Let's begin with the starting design, an antibody Fv that sits against helices and an adjoining loop of its target, a polymerase beta nucleotidyltransferase domain-containing protein from an unclassified member of the Spirochaetota. Every structure and outcome here is computed, and none has been checked by experiment.

Here is the target: MLNYSIDFDYEKKYLEILKNIILFKCKDTNCKIFLFGSRARQKYRRDSDYDIGFENIDKKTFLKLKWDIEIEIEESIVPHSIDLINFDEADNNFKKYALKDIIVWKN

And here is the starting design: VH: EVQLVQSGAEVKKPGASVKVSCKASGFLFPYQLMHWVRQRPGQGLEWIGWIFVLFGQTMFDPKFQGKARITVDASISTAYLELSRLRSDDTAVYYCSRLILKYWGQGTLVTVSS VL: AVVMTQTPLSLPVTLGQPASISCKSSQSLLNRKGKTRLNWFQQRPGQSPKRLIYLASNRDSGVPDRFSGSGSGTDFTLKISRVEAEDLGVYYCWQNLGRKVTFGQGTKLEIK

Backbone model:
Amino acid sequence: MLNYSIDFDYEKKYLEILKNIILFKCKDTNCKIFLFGSRARQKYRRDSDYDIGFENIDKKTFLKLKWDIEIEIEESIVPHSIDLINFDEADNNFKKYALKDIIVWKN
Amino acid sequence: EVQLVQSGAEVKKPGASVKVSCKASGFLFPYQLMHWVRQRPGQGLEWIGWIFVLFGQTMFDPKFQGKARITVDASISTAYLELSRLRSDDTAVYYCSRLILKYWGQGTLVTVSS
Amino acid sequence: AVVMTQTPLSLPVTLGQPASISCKSSQSLLNRKGKTRLNWFQQRPGQSPKRLIYLASNRDSGVPDRFSGSGSGTDFTLKISRVEAEDLGVYYCWQNLGRKVTFGQGTKLEIK
Repeated sequence: MLNYSIDFDYEKKYLEILKNIILFKCKDTNCKIFLFGSRARQKYRRDSDYDIGFENIDKKTFLKLKWDIEIEIEESIVPHSIDLINFDEADNNFKKYALKDIIVWKN
Repeated sequence: EVQLVQSGAEVKKPGASVKVSCKASGFLFPYQLMHWVRQRPGQGLEWIGWIFVLFGQTMFDPKFQGKARITVDASISTAYLELSRLRSDDTAVYYCSRLILKYWGQGTLVTVSS
Repeated sequence: AVVMTQTPLSLPVTLGQPASISCKSSQSLLNRKGKTRLNWFQQRPGQSPKRLIYLASNRDSGVPDRFSGSGSGTDFTLKISRVEAEDLGVYYCWQNLGRKVTFGQGTKLEIK
């Protein structure tokens, strides 16, 4: 029996899982969803957090989705810390910097 | 919403193998762990391991490493537990479970006797 | 490996009275996101296990509010404020830190 070494991009593996969980959980919303932070700027290490931004979502709906998403990620193989940020509630200076380099997942 | 339906009871001789199936319903099946847990008569629960369905990656309790094999057929949303070299103390109810052990199959009794 | 120790292993109770079950882990169950990976479930006779509490203190939907989980670090408690006949069965704590699972031995809740 061959020993399987997983020879694919470490980031592509976990990014696919994260993106699909988040998009599925948010499929009935009109919110914008995007990757930001070090991973969007291509300045990250293997253990860097995934920073996921949300726009056009009310506070109550966001908190419910955040809770649901965090549970689903725990039932996956994703080892990273995931930060889910509601940009509708974020400080304007933070938003100006963070929105400079994003990768949109859902409009 | 989520249902896990397992295959029927099995009776085996020592030294044989058994393969138990667990068919899942629900969305996100490829992106979730499927766990296997057993319960010997009159005893507590023992975690066997899990499979991450999308990639077939597994993790096992050391006690079951080399004894248990977990596989999946994603096309029919079915996970399998195979146990080899059965002994009488492998007699147990075997459960599949998912979502941080929230959803459980009905259990499959495997009896190993001579 | 994380060892989970429950006390007591058998808990005789009187209906309408409180019950308390202790669970201790051999190491902290706090993950790096600040979540405590301690859970409880109930197994009634002849049934599959049913999860009651996850992340130390969160009740699953449909779980009566007489059930509560508490604790942190290595010491955890499941409380039933007023035991009802339907609460009979075995209660297990379990941990899932690092996606590895270990169970406590179980506590059998039975009527005196």

Numbering runs sequentially along each chain. Antibody residues carry a VH or VL label, and unlabelled residues belong to the target.

In the middle of the site, Glu75 is hydrogen-bonded to VH Leu33, VH His35 and VH Ile100. Nearby, VH Trp50, VH Phe52 and VH Phe55 gather around Ile77, while VH Tyr31 lies against Ile17, Asn20 and Ile21. On the light-chain side, VL Leu55 meets Trp67, VL Lys35 pairs with Glu70, and VL Arg99 reaches the backbone where a target helix gives way to the loop. Each design modifies the best one so far, which we call the parent sequence.

## Design 1

We first combine VH L33W and VH L99E, and the design comes out far behind in the prediction. Both leucines rest against Glu75 in the parent sequence. The model cannot place the new complex reliably, so we can only infer the trouble: tryptophan may crowd the site, or the added glutamate may repel Glu75.

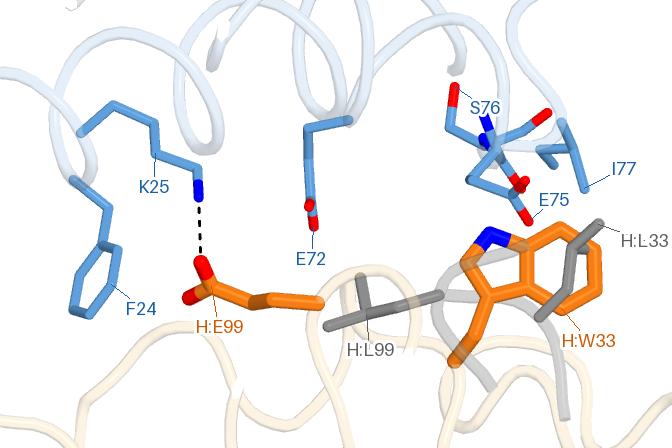
VH L33W and VH L99E near Glu72, Glu75 and Ser76, with old side chains gray, new ones orange and target residues blue. Each close-up shows one of several predicted models, with close polar atoms joined by dashes; the text follows the consensus of the predictions, so the two can differ.

## Design 2

With VH F55Y, the prediction is essentially unchanged, and we keep the parent sequence. Tyrosine still lies against Lys13 and Ile17, though it gives up Ile77. Either aromatic ring seems acceptable here.

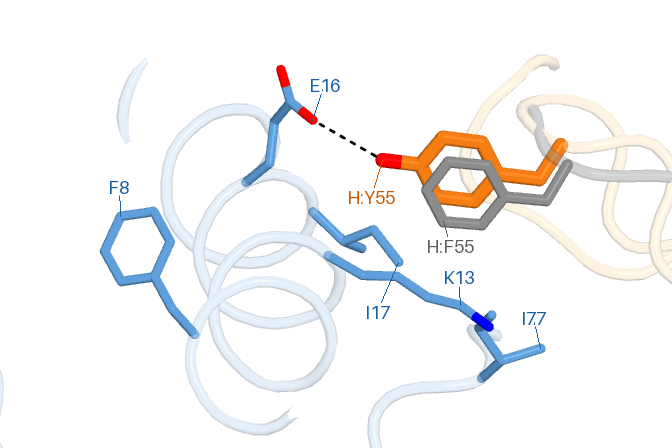
VH F55Y beside Lys13, Ile17 and Ile77.

## Design 3

Pairing VH Y31R with VL R99H gives a poorer predicted binder. We lose the ring lying on Ile17, Asn20 and Ile21, along with the arginine that hydrogen-bonds to the backbone of Ile73, Glu74, Ser76 and Val78. Histidine is probably too short to span that stretch, but there is no dependable structure, and either change could be responsible.

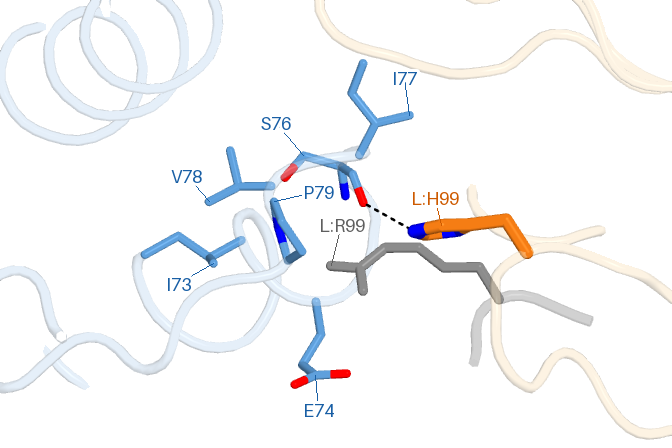
VL R99H and the target stretch around Ile73, Glu74, Ser76 and Val78.

## Design 4

Next come VH W50D and VH F55K, which together score below the parent sequence. Both original rings touch Ile77, and both give way to charged groups. The new arrangement is uncertain, though charges would plausibly make poor cover for an isoleucine.

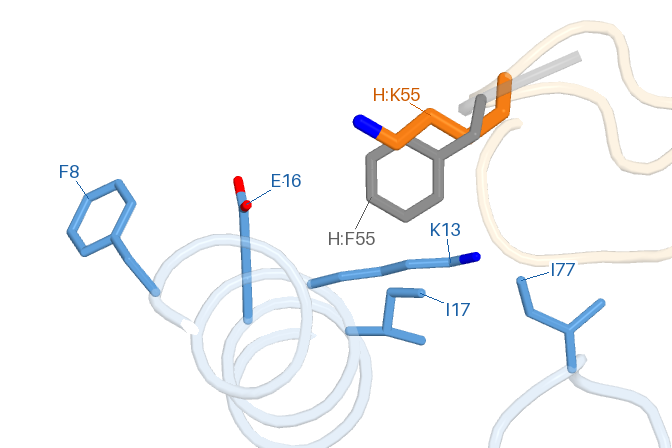
VH F55K with Lys13, Ile17 and Ile77.

## Design 5

VH Q32R, on its own, comes out ahead in the prediction. The glutamine's hydrogen bond to Glu72 becomes a salt bridge, a natural match for an acidic residue. The surroundings shift too: VH Phe29 settles on Phe24, VH Leu28 leaves Phe24 and Glu72, and VH Leu99 leaves Glu75. The gain may reflect the new pairing, the repacking or both. We carry this change forward.

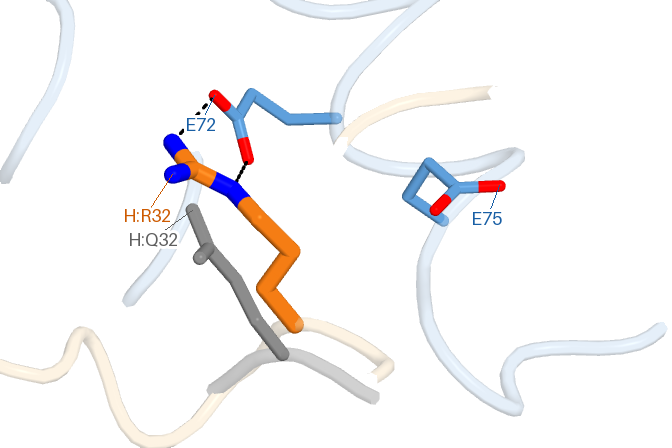
VH Q32R next to Glu72 and Glu75.

## Design 6

Now take VL K33Q with VL R37Q: by the model, this design is more likely to bind. VL Lys33 gives up a salt bridge to Asp83 and a hydrogen bond to the Ile82 backbone, and VL Arg37 gives up its salt bridge to Glu74. The glutamines only graze the target, so the contacts don't explain the gain. Both changes join the parent sequence.

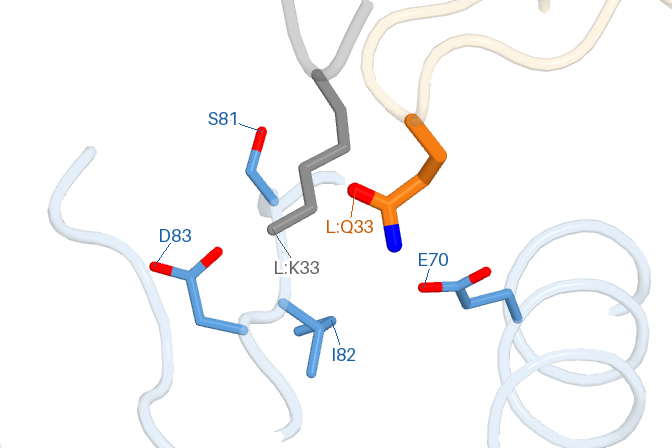
VL K33Q among Glu70, Ser81, Ile82 and Asp83.

## Design 7

VL L55Y scores about level with the parent sequence and is not kept. Tyrosine covers Trp67 and Ile71 just as leucine does, so the larger side chain appears to add little.

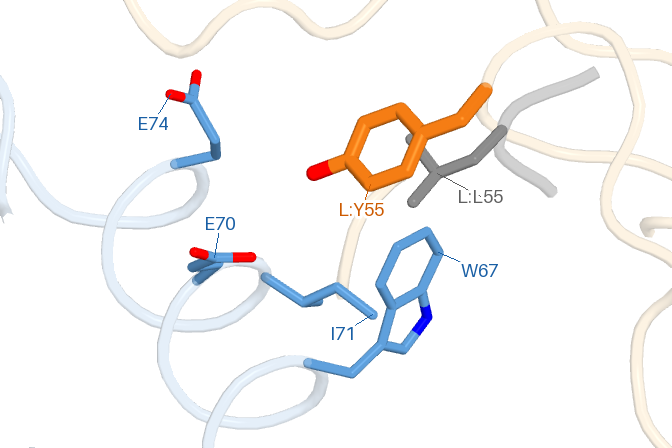
VL L55Y facing Trp67 and Ile71.

## Design 8

Together, VH F29L and VL N31R come out behind in the prediction. The arginine turns a glancing contact with Glu74 into a salt bridge, but the leucine fails to hold the phenylalanine's place on Phe24, and VH Tyr31 slips off Ile21. Lost packing may outweigh the new charge pair, although we cannot separate the changes.

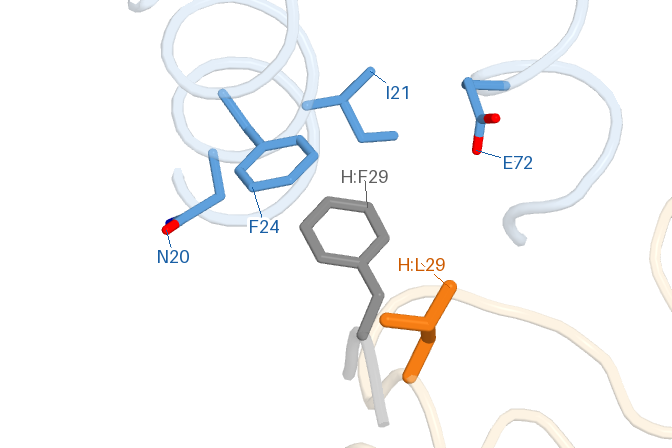
VH F29L near Asn20, Ile21 and Phe24.

## Design 9

The change VH R98N makes binding less likely, by the model. Old and new residues alike only brush Glu75, so the effect is probably indirect. One clue is that VH Leu28 replaces VH Phe29 on Phe24, suggesting a shift in that loop.

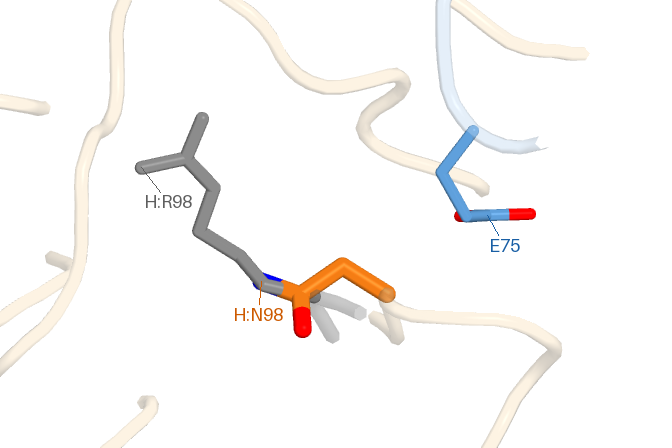
VH R98N shown with Glu75.

## Design 10

VH R32H plus VH I100M roughly ties in the prediction, so the parent sequence stands. Histidine trades the Glu72 salt bridge for a hydrogen bond and packing, while methionine reproduces the isoleucine's contacts with Ile71 and Glu75. Apparently a salt bridge is not the only good way to engage Glu72.

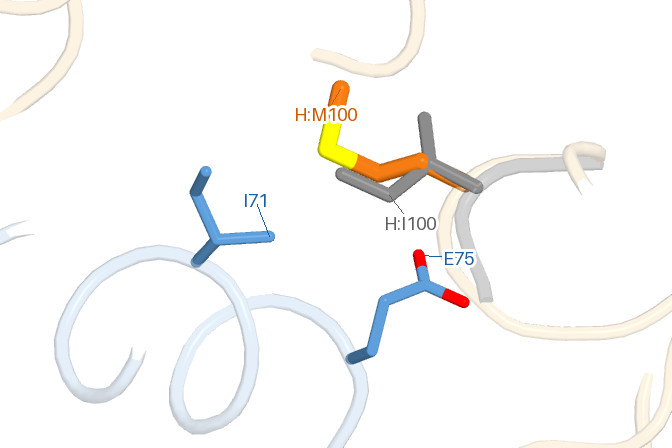
VH I100M beside Ile71 and Glu75.

## Design 11

With VH L54R we get a better predicted binder. The leucine scarcely reaches Ile17, whereas arginine forms a salt bridge with Glu16. VH Tyr31 now also rests on Glu16 and hydrogen-bonds to it. Engaging this glutamate seems to more than repay the contacts lost between VH Tyr31 and Ile21 and between VH Phe55 and Ile77. This becomes the parent sequence.

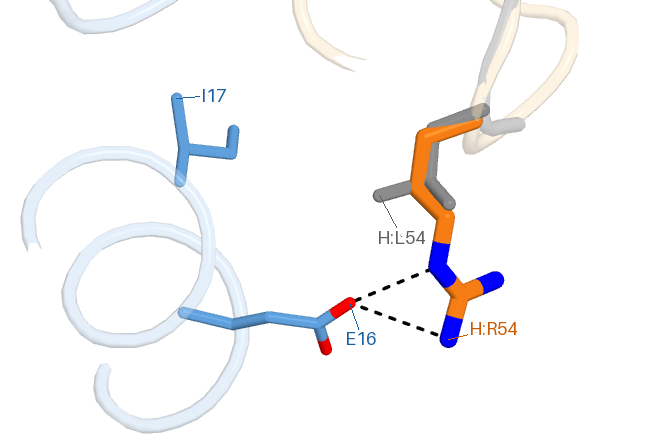
VH L54R with Glu16 and Ile17.

## Design 12

Here VH I100M appears alone, and the prediction hardly moves. Both side chains fit against Ile71 and Glu75, and the backbone hydrogen bond to Glu75 survives the swap. Either hydrophobic residue seems to serve, and the isoleucine stays.

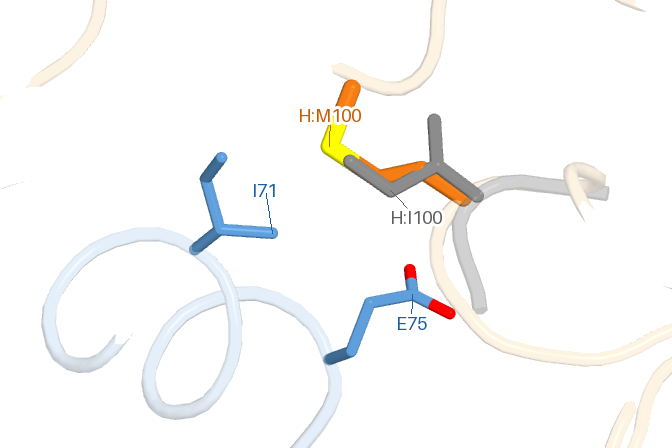
VH I100M against Ile71 and Glu75.

## Design 13

A design carrying VH Y31T and VH R54K scores far below the parent sequence. Threonine contacts and hydrogen-bonds to Asn20 but misses Glu16 and Ile17, and lysine only skims Glu16, without the arginine's salt bridge. The likely cost is letting go of Glu16 from both positions, though we cannot apportion it.

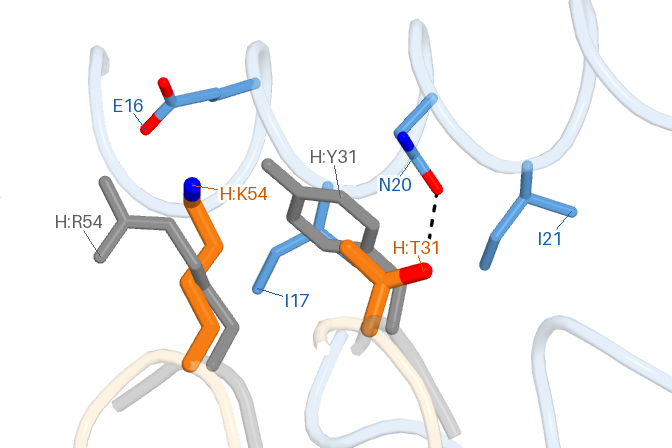
VH Y31T and VH R54K along Glu16, Ile17, Asn20 and Ile21.

## Design 14

VH R98N returns on the current parent sequence and comes out about even, so it is not adopted. Asparagine just grazes Glu75, where arginine has no lasting contact, and VH Leu28 again displaces VH Phe29 from Phe24. The contacts don't settle why the earlier penalty disappears; a change's effect can depend on its background.

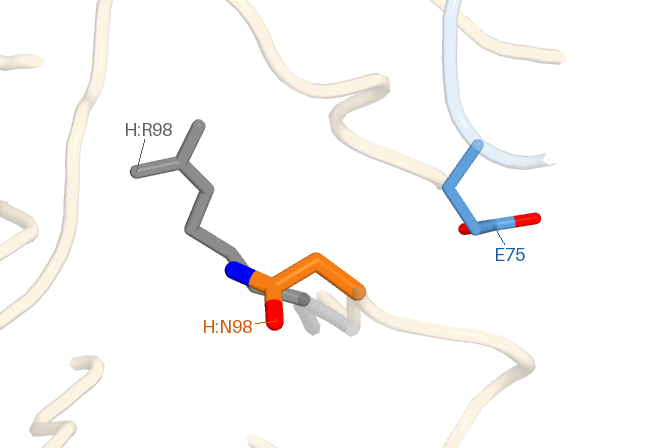
VH R98N in the vicinity of Glu75.

## Design 15

We also revisit VL L55Y, which is neither a better nor a poorer predicted binder. Contact with Trp67 and Ile71 persists. Hydrogen bonds appear from the VH Leu99 backbone to Glu75 and from VL Gln37 to Glu74, while VL Gln33 leaves Glu70. With no net benefit, leucine remains.

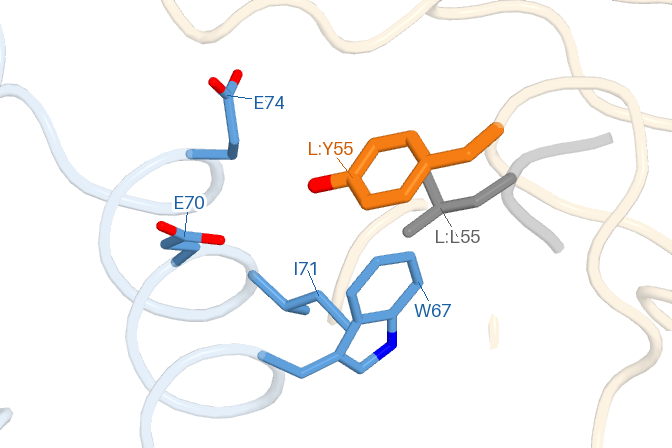
VL L55Y near Trp67, Glu70, Ile71 and Glu74.

## Design 16

After VH Q57E, the model finds binding about as likely as before, and we retain glutamine. The hydrogen bond to Lys13 becomes a salt bridge, and contact with Ile77 holds. Perhaps the cost of stripping water from the charges cancels their attraction.

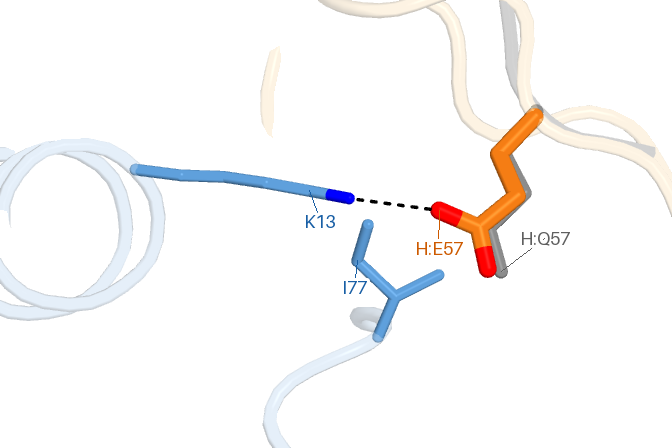
VH Q57E with Lys13 and Ile77.

## Design 17

VH L33T falls behind in the prediction. Leucine lies against Glu75 and Ser76 and makes a backbone-to-backbone hydrogen bond with Glu75; threonine hardly reaches that glutamate. VH Ile100 also loses Ile71, and VH Arg32 ends up near the like-charged Lys25. The leucine side chain probably helps position the backbone for its bond.

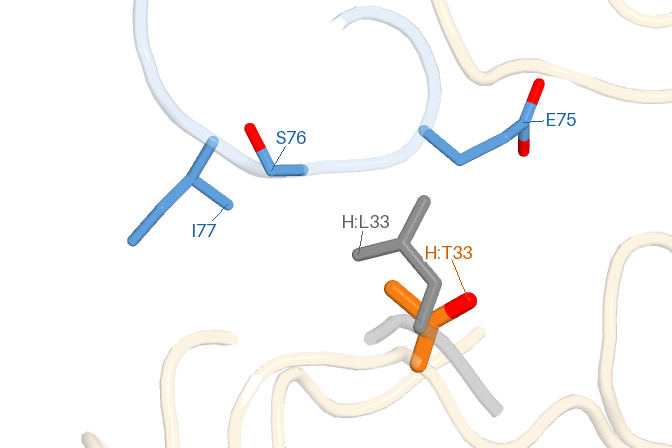
VH L33T alongside Glu75, Ser76 and Ile77.

## Design 18

VH Y31Q yields a much poorer predicted binder. Glutamine keeps Ile17 and Asn20 but loses both the packing and the hydrogen bond at Glu16. Farther off, VH Phe29 leaves Ile21 and VH His35 loses its bond to Glu75. This change isolates the tyrosine, and suggests that it steadies the interface well beyond its own contacts.

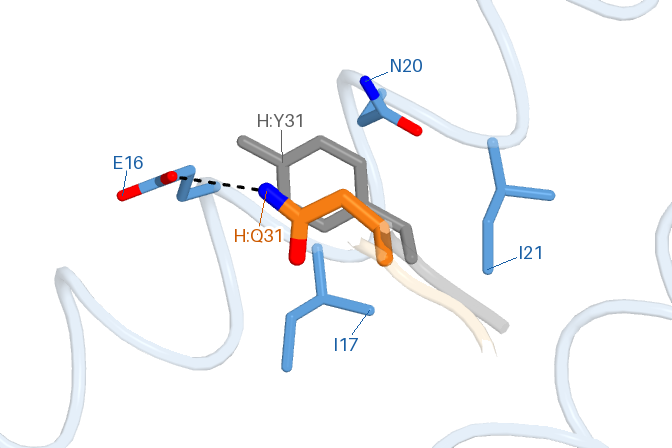
VH Y31Q across from Glu16, Ile17, Asn20 and Ile21.

## What this target wants

The best design overall is design 11, which carries VH Q32R, VH L54R, VL K33Q and VL R37Q. It comes out far ahead of the start in the prediction, with a confidently modelled interface.

Here is its sequence: VH: EVQLVQSGAEVKKPGASVKVSCKASGFLFPYRLMHWVRQRPGQGLEWIGWIFVRFGQTMFDPKFQGKARITVDASISTAYLELSRLRSDDTAVYYCSRLILKYWGQGTLVTVSS VL: AVVMTQTPLSLPVTLGQPASISCKSSQSLLNRQGKTQLNWFQQRPGQSPKRLIYLASNRDSGVPDRFSGSGSGTDFTLKISRVEAEDLGVYYCWQNLGRKVTFGQGTKLEIK

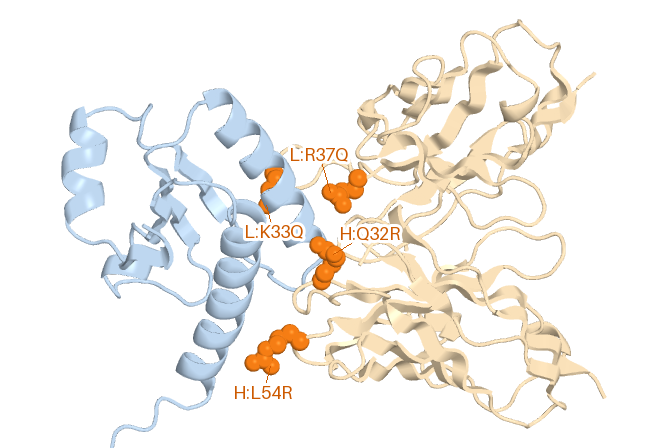
The whole final complex, with the target pale blue, the antibody pale orange and side chains that differ from the start as orange spheres.

So what do the predictions favor? Along the helix bearing Glu16 and Ile17, they favor tyrosine at VH 31, offering a broad ring and a hydrogen bond, with arginine at VH 54 reaching the glutamate. At Glu72 they favor arginine over glutamine at VH 32, and histidine does comparably in the one combination tested. Around Glu75 they favor leucine at VH 33, supported by VH His35 and either isoleucine or methionine at VH 100.

Other preferences rest on paired changes and are less certain: aromatic rings at VH 29 for Phe24 and VH 50 for Ile77, arginine at VL 99 for the target backbone, and glutamines at VL 33 and VL 37. There is some freedom at VH 55, VH 57 and VL 55, which accept tyrosine, glutamate and tyrosine respectively.

The predictions argue against shrinking VH Tyr31 or VH Leu33, replacing the rings around Ile77 with charges, and bringing bulk and negative charge together beside Glu75. Nor do they reward every salt bridge: on this acidic surface, a new charge pair seems most useful when the main packing around it holds.